# Design review: a minibinder against a Kozakia baliensis transcriptional regulator

The target was a transcriptional regulator from Kozakia baliensis, possibly a single domain of it.

Target sequence: MDHIDFALLRALQNDASLSQRELAEIVGLSQNACWRRLHALRESGVIKNQTIKLDAKMIGLGLTIFVLIKTRQHSKDWQKKFRESVITIPNVIDFHRLAGDYDYLLKIIVADMNDFDKIYQTMISKVEIDTVTSYISMEEIENNRNIPI

Starting binder sequence: GSLPEEFAKAKEEILAALKKAESLEAMNELFSEMLKLFKEMLKKLGEDAEEVKADFKEFTRIYFRLYFEKRRRQQ

Structure prediction before any mutation:
Amino acid sequence: MDHIDFALLRALQNDASLSQRELAEIVGLSQNACWRRLHALRESGVIKNQTIKLDAKMIGLGLTIFVLIKTRQHSKDWQKKFRESVITIPNVIDFHRLAGDYDYLLKIIVADMNDFDKIYQTMISKVEIDTVTSYISMEEIENNRNIPI
Amino acid sequence: GSLPEEFAKAKEEILAALKKAESLEAMNELFSEMLKLFKEMLKKLGEDAEEVKADFKEFTRIYFRLYFEKRRRQQ
């Protein structure tokens, strides 16, 4: 990727509604040259997809809970069952396997603790979990900022 | 008293009620009450809310400890 490709990516991260003509003007290319570069960036997978951001509080999902999970179970069978159960839960919007004292990190958005109870029950329905530590997001200072390029 | 003192008093009352709660549903209602008070205090105090934030952090730590203890007993 060259500096023109990075300029296109910066422009799209700031405003994905820009047309190919507008992007071409920003980077000083013909529309056809711009189109070829954008196509290559999508084909390579560096541009994953285009989505919109929602305000979760206005949707009624204003409670964000970070869950750290530690397990003594390390078998492939346990991992498969746990991952499958969590993936079925749309309220889990981030799901990471960790290296450290804990094994997994989940970011969960819910309306209230009753929703959390149901989600937790689903997570443990087929597996055993050793330790769960949970945190409430008191304030969302920054969330999903642009990747620095 | 002051708003932070009122919040601290409410925290202690809700914590006492949490220790007596017989169901997860009752605990969840108490959490919702505390969260509502916390949000109200943030609006009123703005940048002066450090004591209220510290109390809410302590409340949340205790709440999840009790929550997972009760959940384990019901399993």

Every structure and outcome described here came from computational prediction, and none was confirmed by experiment.

## 1. F64Y and F68W

The first design combined F64Y with F68W and was predicted to bind far more weakly than the starting binder, which served as the reference until a design improved on it. In the binder's third helix, Phe64 had rested against target Met113, Ser134 and Ile136, and Phe68 against target Phe116, Tyr120 and Val132. The variant could not be placed reliably on the target, so its contacts were unknown. An added hydroxyl or a larger ring may have fitted poorly on this mostly nonpolar surface, but the two effects were not separated. Neither substitution was kept.

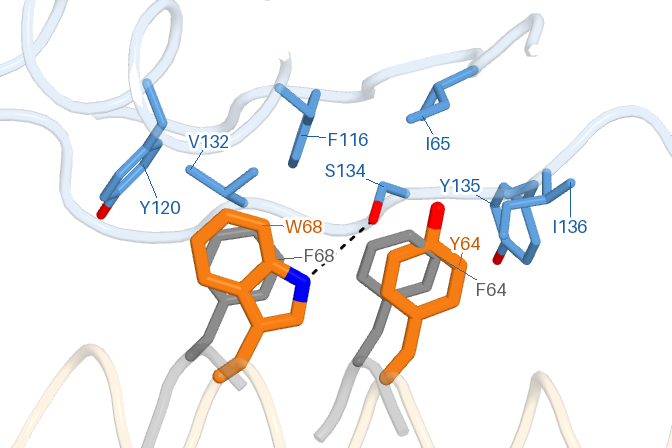
F64Y and F68W, with old side chains in gray, new ones in orange and target residues in blue, including Phe116, Tyr120, Val132, Ser134 and Ile136. In every panel, a dashed line is a polar contact in that particular model; the description keeps to bonds found in a majority of the models.

## 2. F31L

F31L was predicted to be harmless but brought no gain. Leucine at this site in the binder's second helix touched target Met113 and Ile136, just as phenylalanine had, suggesting that a smaller hydrophobic side chain could do the same job. Elsewhere, binder Phe64 reached target Ile65, binder Phe68 reached target Ser134 and binder Gln75 reached target Ile124, without a net benefit. The reference kept Phe31.

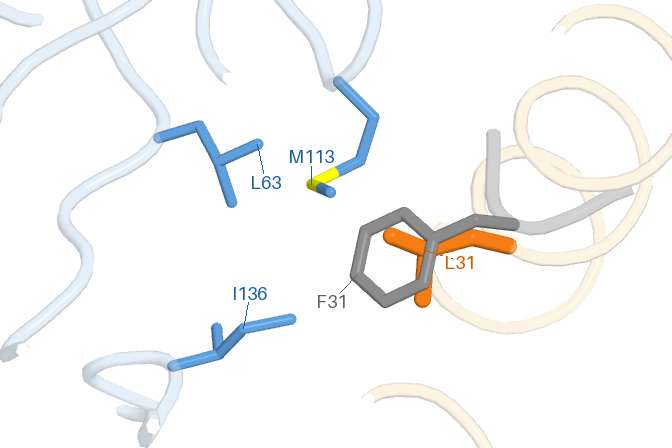
F31L beside target Leu63, Met113 and Ile136.

## 3. Y67P

With Y67P, the design underperformed the reference in silico by a wide margin. Tyr67, in the binder's third helix, had lain against target Phe116 and Asp117 and formed a hydrogen bond with the latter. No dependable arrangement emerged for the variant. Proline removes both ring and hydroxyl and lacks the backbone amide hydrogen that a helix needs, so lost contacts and a distorted helix were both plausible causes. It was discarded.

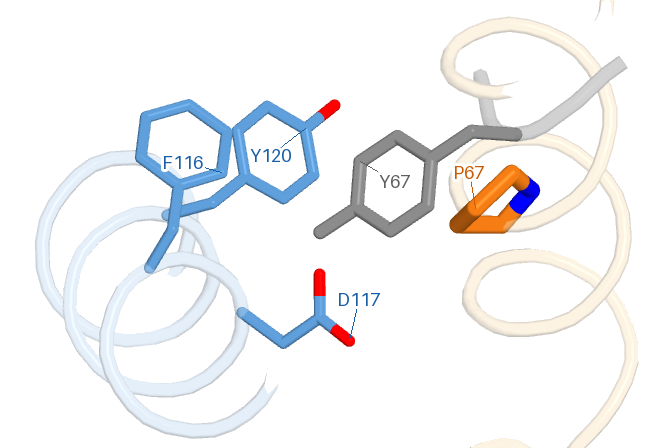
Y67P with target Phe116, Asp117 and Tyr120.

## 4. F56I

The substitution F56I was computed to be unfavorable. The ring of Phe56, in the binder's third helix, had met target Met138, whereas the isoleucine variant's position on the target was uncertain. Methionine often sits well against aromatic rings, and a shorter, branched side chain may have failed to supply that surface despite being hydrophobic. Phe56 stayed.

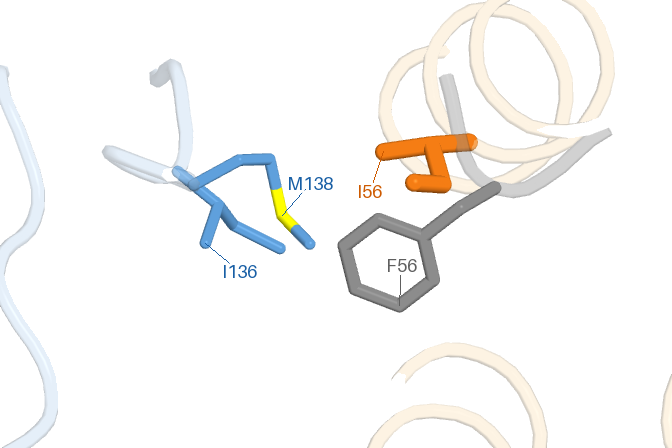
F56I near target Ile136 and Met138.

## 5. F56Y and Y67I

Pairing F56Y with Y67I gave a design predicted to bind much more weakly. In the reference, binder Phe56 touched target Met138, while binder Tyr67 touched target Phe116 and hydrogen-bonded to Asp117. The new complex was too uncertain to read contacts from. Isoleucine could not have made that side-chain hydrogen bond, which may explain part of the loss, although the hydroxyl added at position 56 could also have contributed. Both substitutions were dropped.

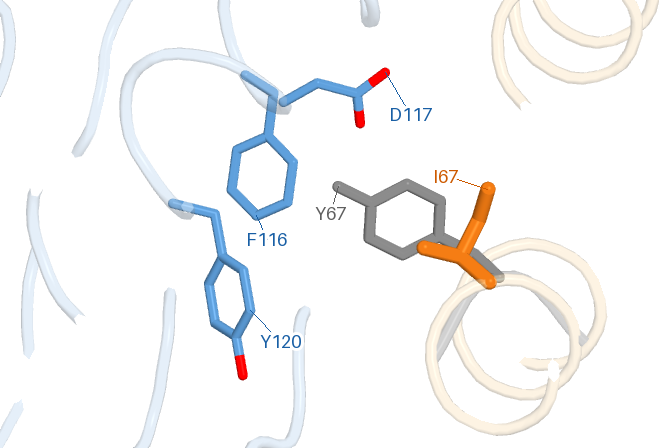
Y67I, with the variant overlaid on the earlier design's pose, beside target Phe116, Asp117 and Tyr120.

## 6. F64Y and Q75M

Together, F64Y and Q75M were predicted to be very harmful. Binder Phe64 had sat among target Met113, Ser134 and Ile136, while Gln75, at the binder's C-terminus, had only grazed target Ile124. The variant again lacked a trustworthy placement. Both designs containing F64Y fared badly, which suggested that the site had little room for a hydroxyl, but that substitution was never tested alone. The starting binder remained the reference.

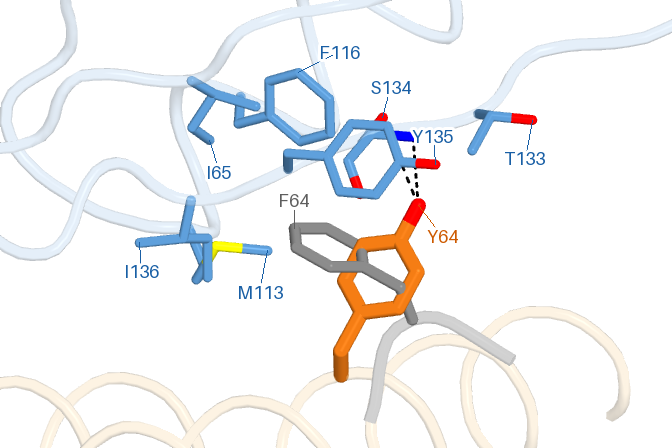
F64Y among target residues including Ile65, Met113, Phe116, Ser134 and Ile136.

## 7. S32N

The design carrying S32N was predicted to bind more tightly. Ser32, in the binder's second helix, had made no consistent contact with the target. Asparagine touched target Asp112 and formed hydrogen bonds with the backbone of target Met113 and with Asn114. Its longer side chain, ending in an amide that can both donate and accept, probably spanned a gap that serine could not.

Neighboring contacts shifted too. Binder Asn28 gave up its hydrogen bond to target Asn114 and came against target Asp117, while binder Glu29 gained a hydrogen bond to target Asn114. This design became the reference.

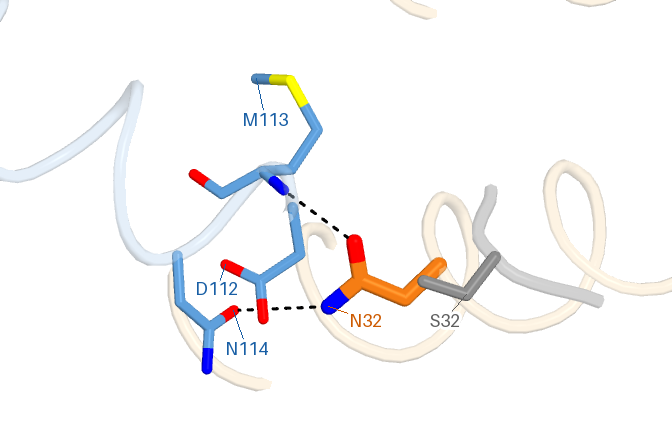
S32N with target Asp112, Met113 and Asn114.

## 8. L35F and F68Y

Adding L35F and F68Y produced a design that greatly outperformed the new reference in silico. In the binder's second helix, Phe35 met target Leu63 as leucine had, but offered a broader surface. Binder Tyr68 kept the former phenylalanine's contacts with target Tyr120 and Val132, lost the one with Phe116, and now touched and hydrogen-bonded to target Ser134. Binder Phe31 also reached target Leu63, while binder Asn32 lost contact with target Asp112.

A hydroxyl with a ready partner and fuller coverage of target Leu63 were both reasonable explanations, and neither substitution could take the credit alone. Both were carried into the next reference.

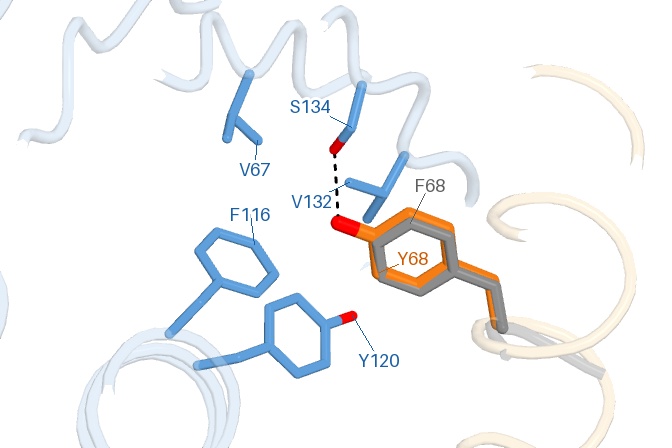
F68Y among target Val67, Phe116, Tyr120, Val132 and Ser134.

## 9. K53R and T60S

K53R with T60S, both in the binder's third helix, was computed to be neutral. In the reference, binder Lys53 lay against target Met138 and formed a salt bridge with target Glu139. Arginine kept only the methionine contact. At binder position 60, threonine had rested on target Ile136, which serine, lacking the methyl group, merely brushed. The thinner contacts carried no evident cost, and the reference was unchanged.

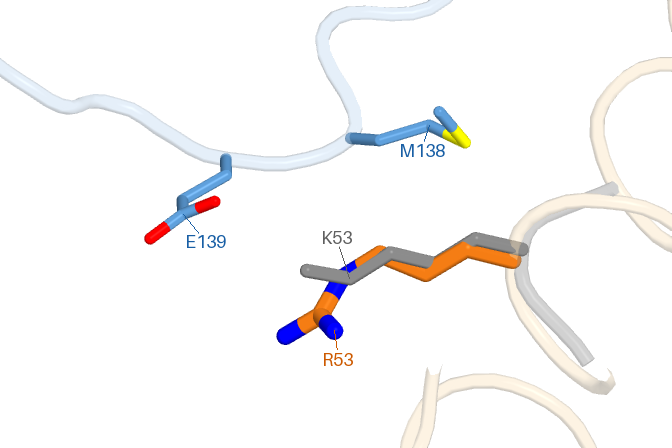
K53R beside target Met138 and Glu139.

## 10. F38V and Q75M

A design with F38V and Q75M was predicted to bind more weakly. Phe38, in the binder's second helix, had reached target Met138, but valine made no lasting contact. Binder Met75 lay against target Ile124, as glutamine did in the reference. Binder Tyr67 gained contact with target Tyr120, but target Asn114 lost its contact with binder Asn28 and its hydrogen bond with binder Asn32. The hydrogen bond from binder Arg71 to the backbone of target Asp117 also disappeared.

Uncovering target Met138 was a plausible cause, though the paired substitutions and distant changes left this unproven. Neither substitution was retained.

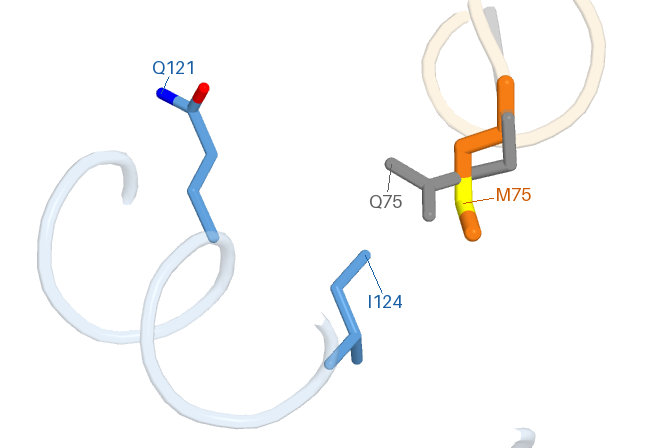
Q75M near target Gln121 and Ile124.

## 11. N28L and Y63F

The combination of N28L and Y63F was predicted to be helpful. Asn28, in the binder's second helix, had touched target Met113, Asn114 and Asp117, with a hydrogen bond to Asp117. Leucine kept those neighbors without the bond. In the third helix, binder Phe63 met target Met113 as tyrosine had. Binder Tyr67 gained contact with target Tyr120, while hydrogen bonds from binder Glu29 to target Asn114 and from binder Arg71 to the backbone of target Asp117 were lost.

Both substitutions made the surroundings of target Met113 less polar, which may have outweighed the missing hydrogen bonds. Their separate contributions were unknown. This design became the reference.

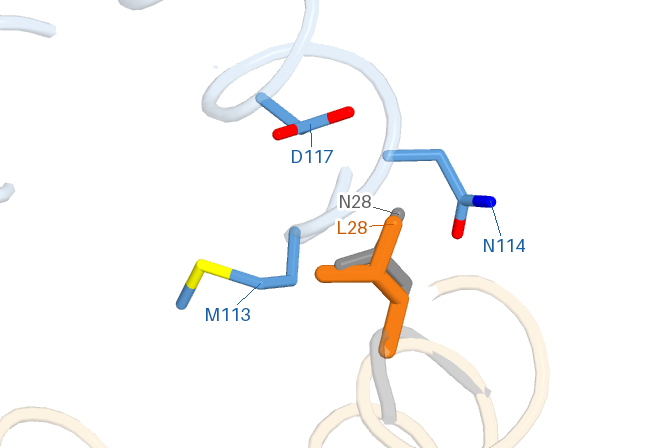
N28L with target Met113, Asn114 and Asp117.

## 12. K53R and T60S

On the updated reference, K53R and T60S left predicted binding about the same. Binder Arg53 again kept the contact with target Met138 without lysine's salt bridge to Glu139, and binder Ser60 only skimmed target Ile136, where threonine had rested. A new contact between binder Phe64 and target Ile65 brought no net advantage. The pair was not adopted.

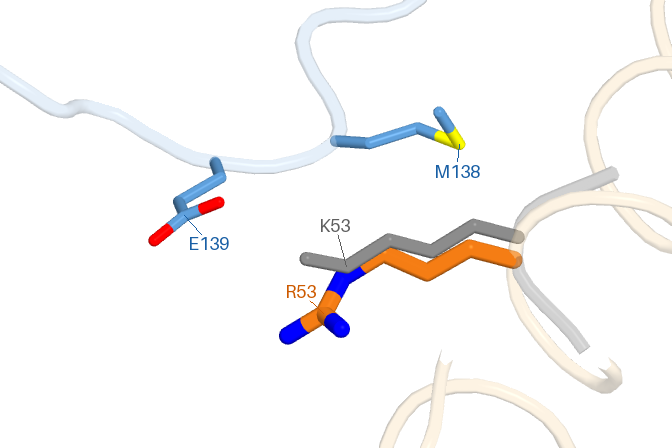
K53R with target Met138 and Glu139.

## 13. K53R and Q74L

Combining K53R with Q74L was predicted to be harmless, with no benefit. Binder Arg53 stayed against target Met138 and lacked the salt bridge to Glu139. Position 74, at the end of the binder's third helix, did not engage the target as either glutamine or leucine, so the added hydrophobic surface apparently had nothing to cover. The reference stood.

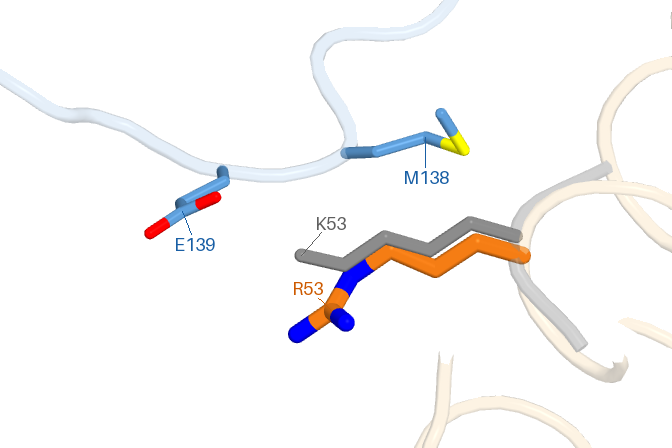
K53R near target Met138 and Glu139.

## 14. S2T and K53R

The design with S2T and K53R performed on a par with the reference in silico. Neither serine nor threonine at position 2, in the binder's N-terminal loop, held a contact with the target. Binder Arg53 once more retained target Met138 and lost the pairing with Glu139. Neither substitution went forward.

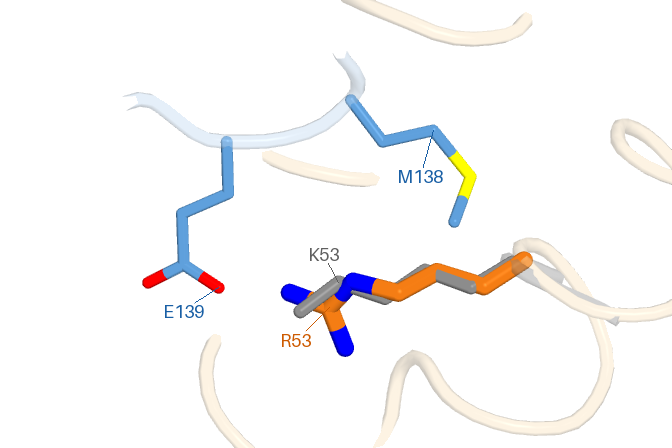
K53R alongside target Met138 and Glu139.

## 15. K53R

Alone, K53R was computed to be neutral. The contact with target Met138 persisted and the salt bridge to target Glu139 did not. With no second substitution to mask an effect, this suggested that the bridge added little, as is often true of charge pairs exposed to water. The reference kept Lys53.

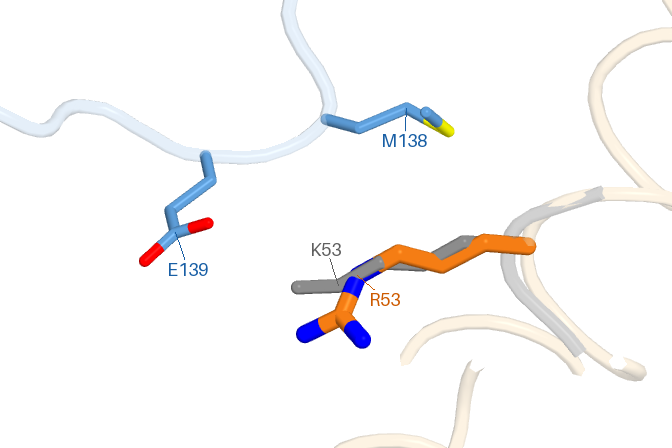
Close-up of K53R and target Met138 and Glu139.

## 16. E6Q and M27Q

E6Q and M27Q together made no appreciable difference to predicted binding. Position 6 in the binder's first helix and position 27 in its second had no persistent target contact before or after substitution, which was consistent with the outcome. Both were left out.

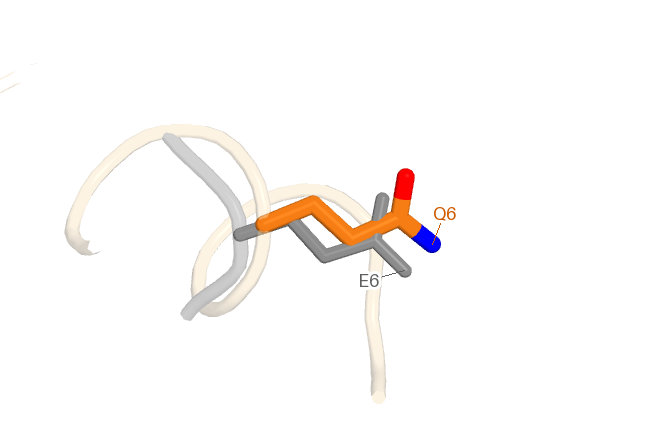
E6Q, with no target residue near enough to be drawn.

## The resulting binder

Design 11 was the best overall. It carried N28L, S32N, L35F, Y63F and F68Y, had a confidently modelled interface, and was predicted to bind far more tightly than the starting binder.

Final binder sequence: GSLPEEFAKAKEEILAALKKAESLEAMLELFNEMFKLFKEMLKKLGEDAEEVKADFKEFTRIFFRLYYEKRRRQQ

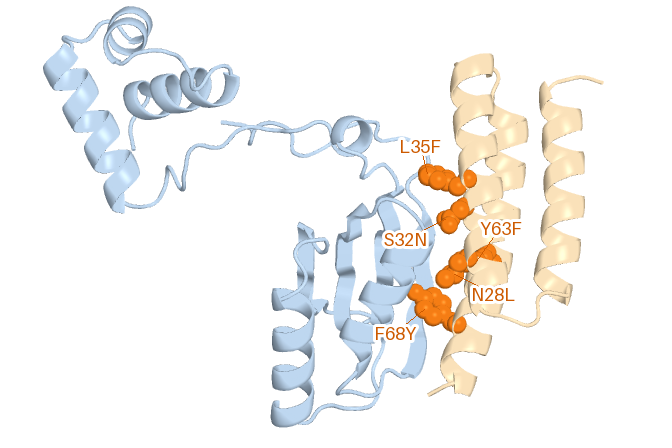
The whole final complex, with the target in pale blue, the binder in pale orange and side chains that differ from the start as orange spheres.

## What this target wants from a binder

The predictions favored a broad hydrophobic face built from the binder's second and third helices. Binder Leu28, Phe31, Phe63 and Phe64 surrounded target Met113, and binder Phe31 and Phe35 covered target Leu63. Binder Phe38 and Phe56 met target Met138, flanked by binder Lys53 and Lys57, while target Ile136 lay against binder Phe31, Phe56, Thr60 and Phe64. Phenylalanine was the best-supported choice at binder positions 35, 38, 56, 63 and 64, although only position 56 was tested in isolation.

Polar groups were favored where they had a partner. Binder Asn32 hydrogen-bonded to target Asn114 and the Met113 backbone, and gave the only gain traced to a single substitution. Binder Tyr68 bonded to target Ser134, and binder Tyr67 and Arg71 engaged target Asp117 through a hydrogen bond and a salt bridge, respectively.

The predictions tolerated binder Leu31, Arg53 and Ser60, and gave no reward for the substitutions away from the interface. They argued against proline at binder position 67 and isoleucine at 56. On the less certain evidence of paired substitutions, they also discouraged tyrosine at 64, isoleucine at 67 and valine at 38, and left tryptophan at 68, tyrosine at 56 and methionine at 75 in doubt.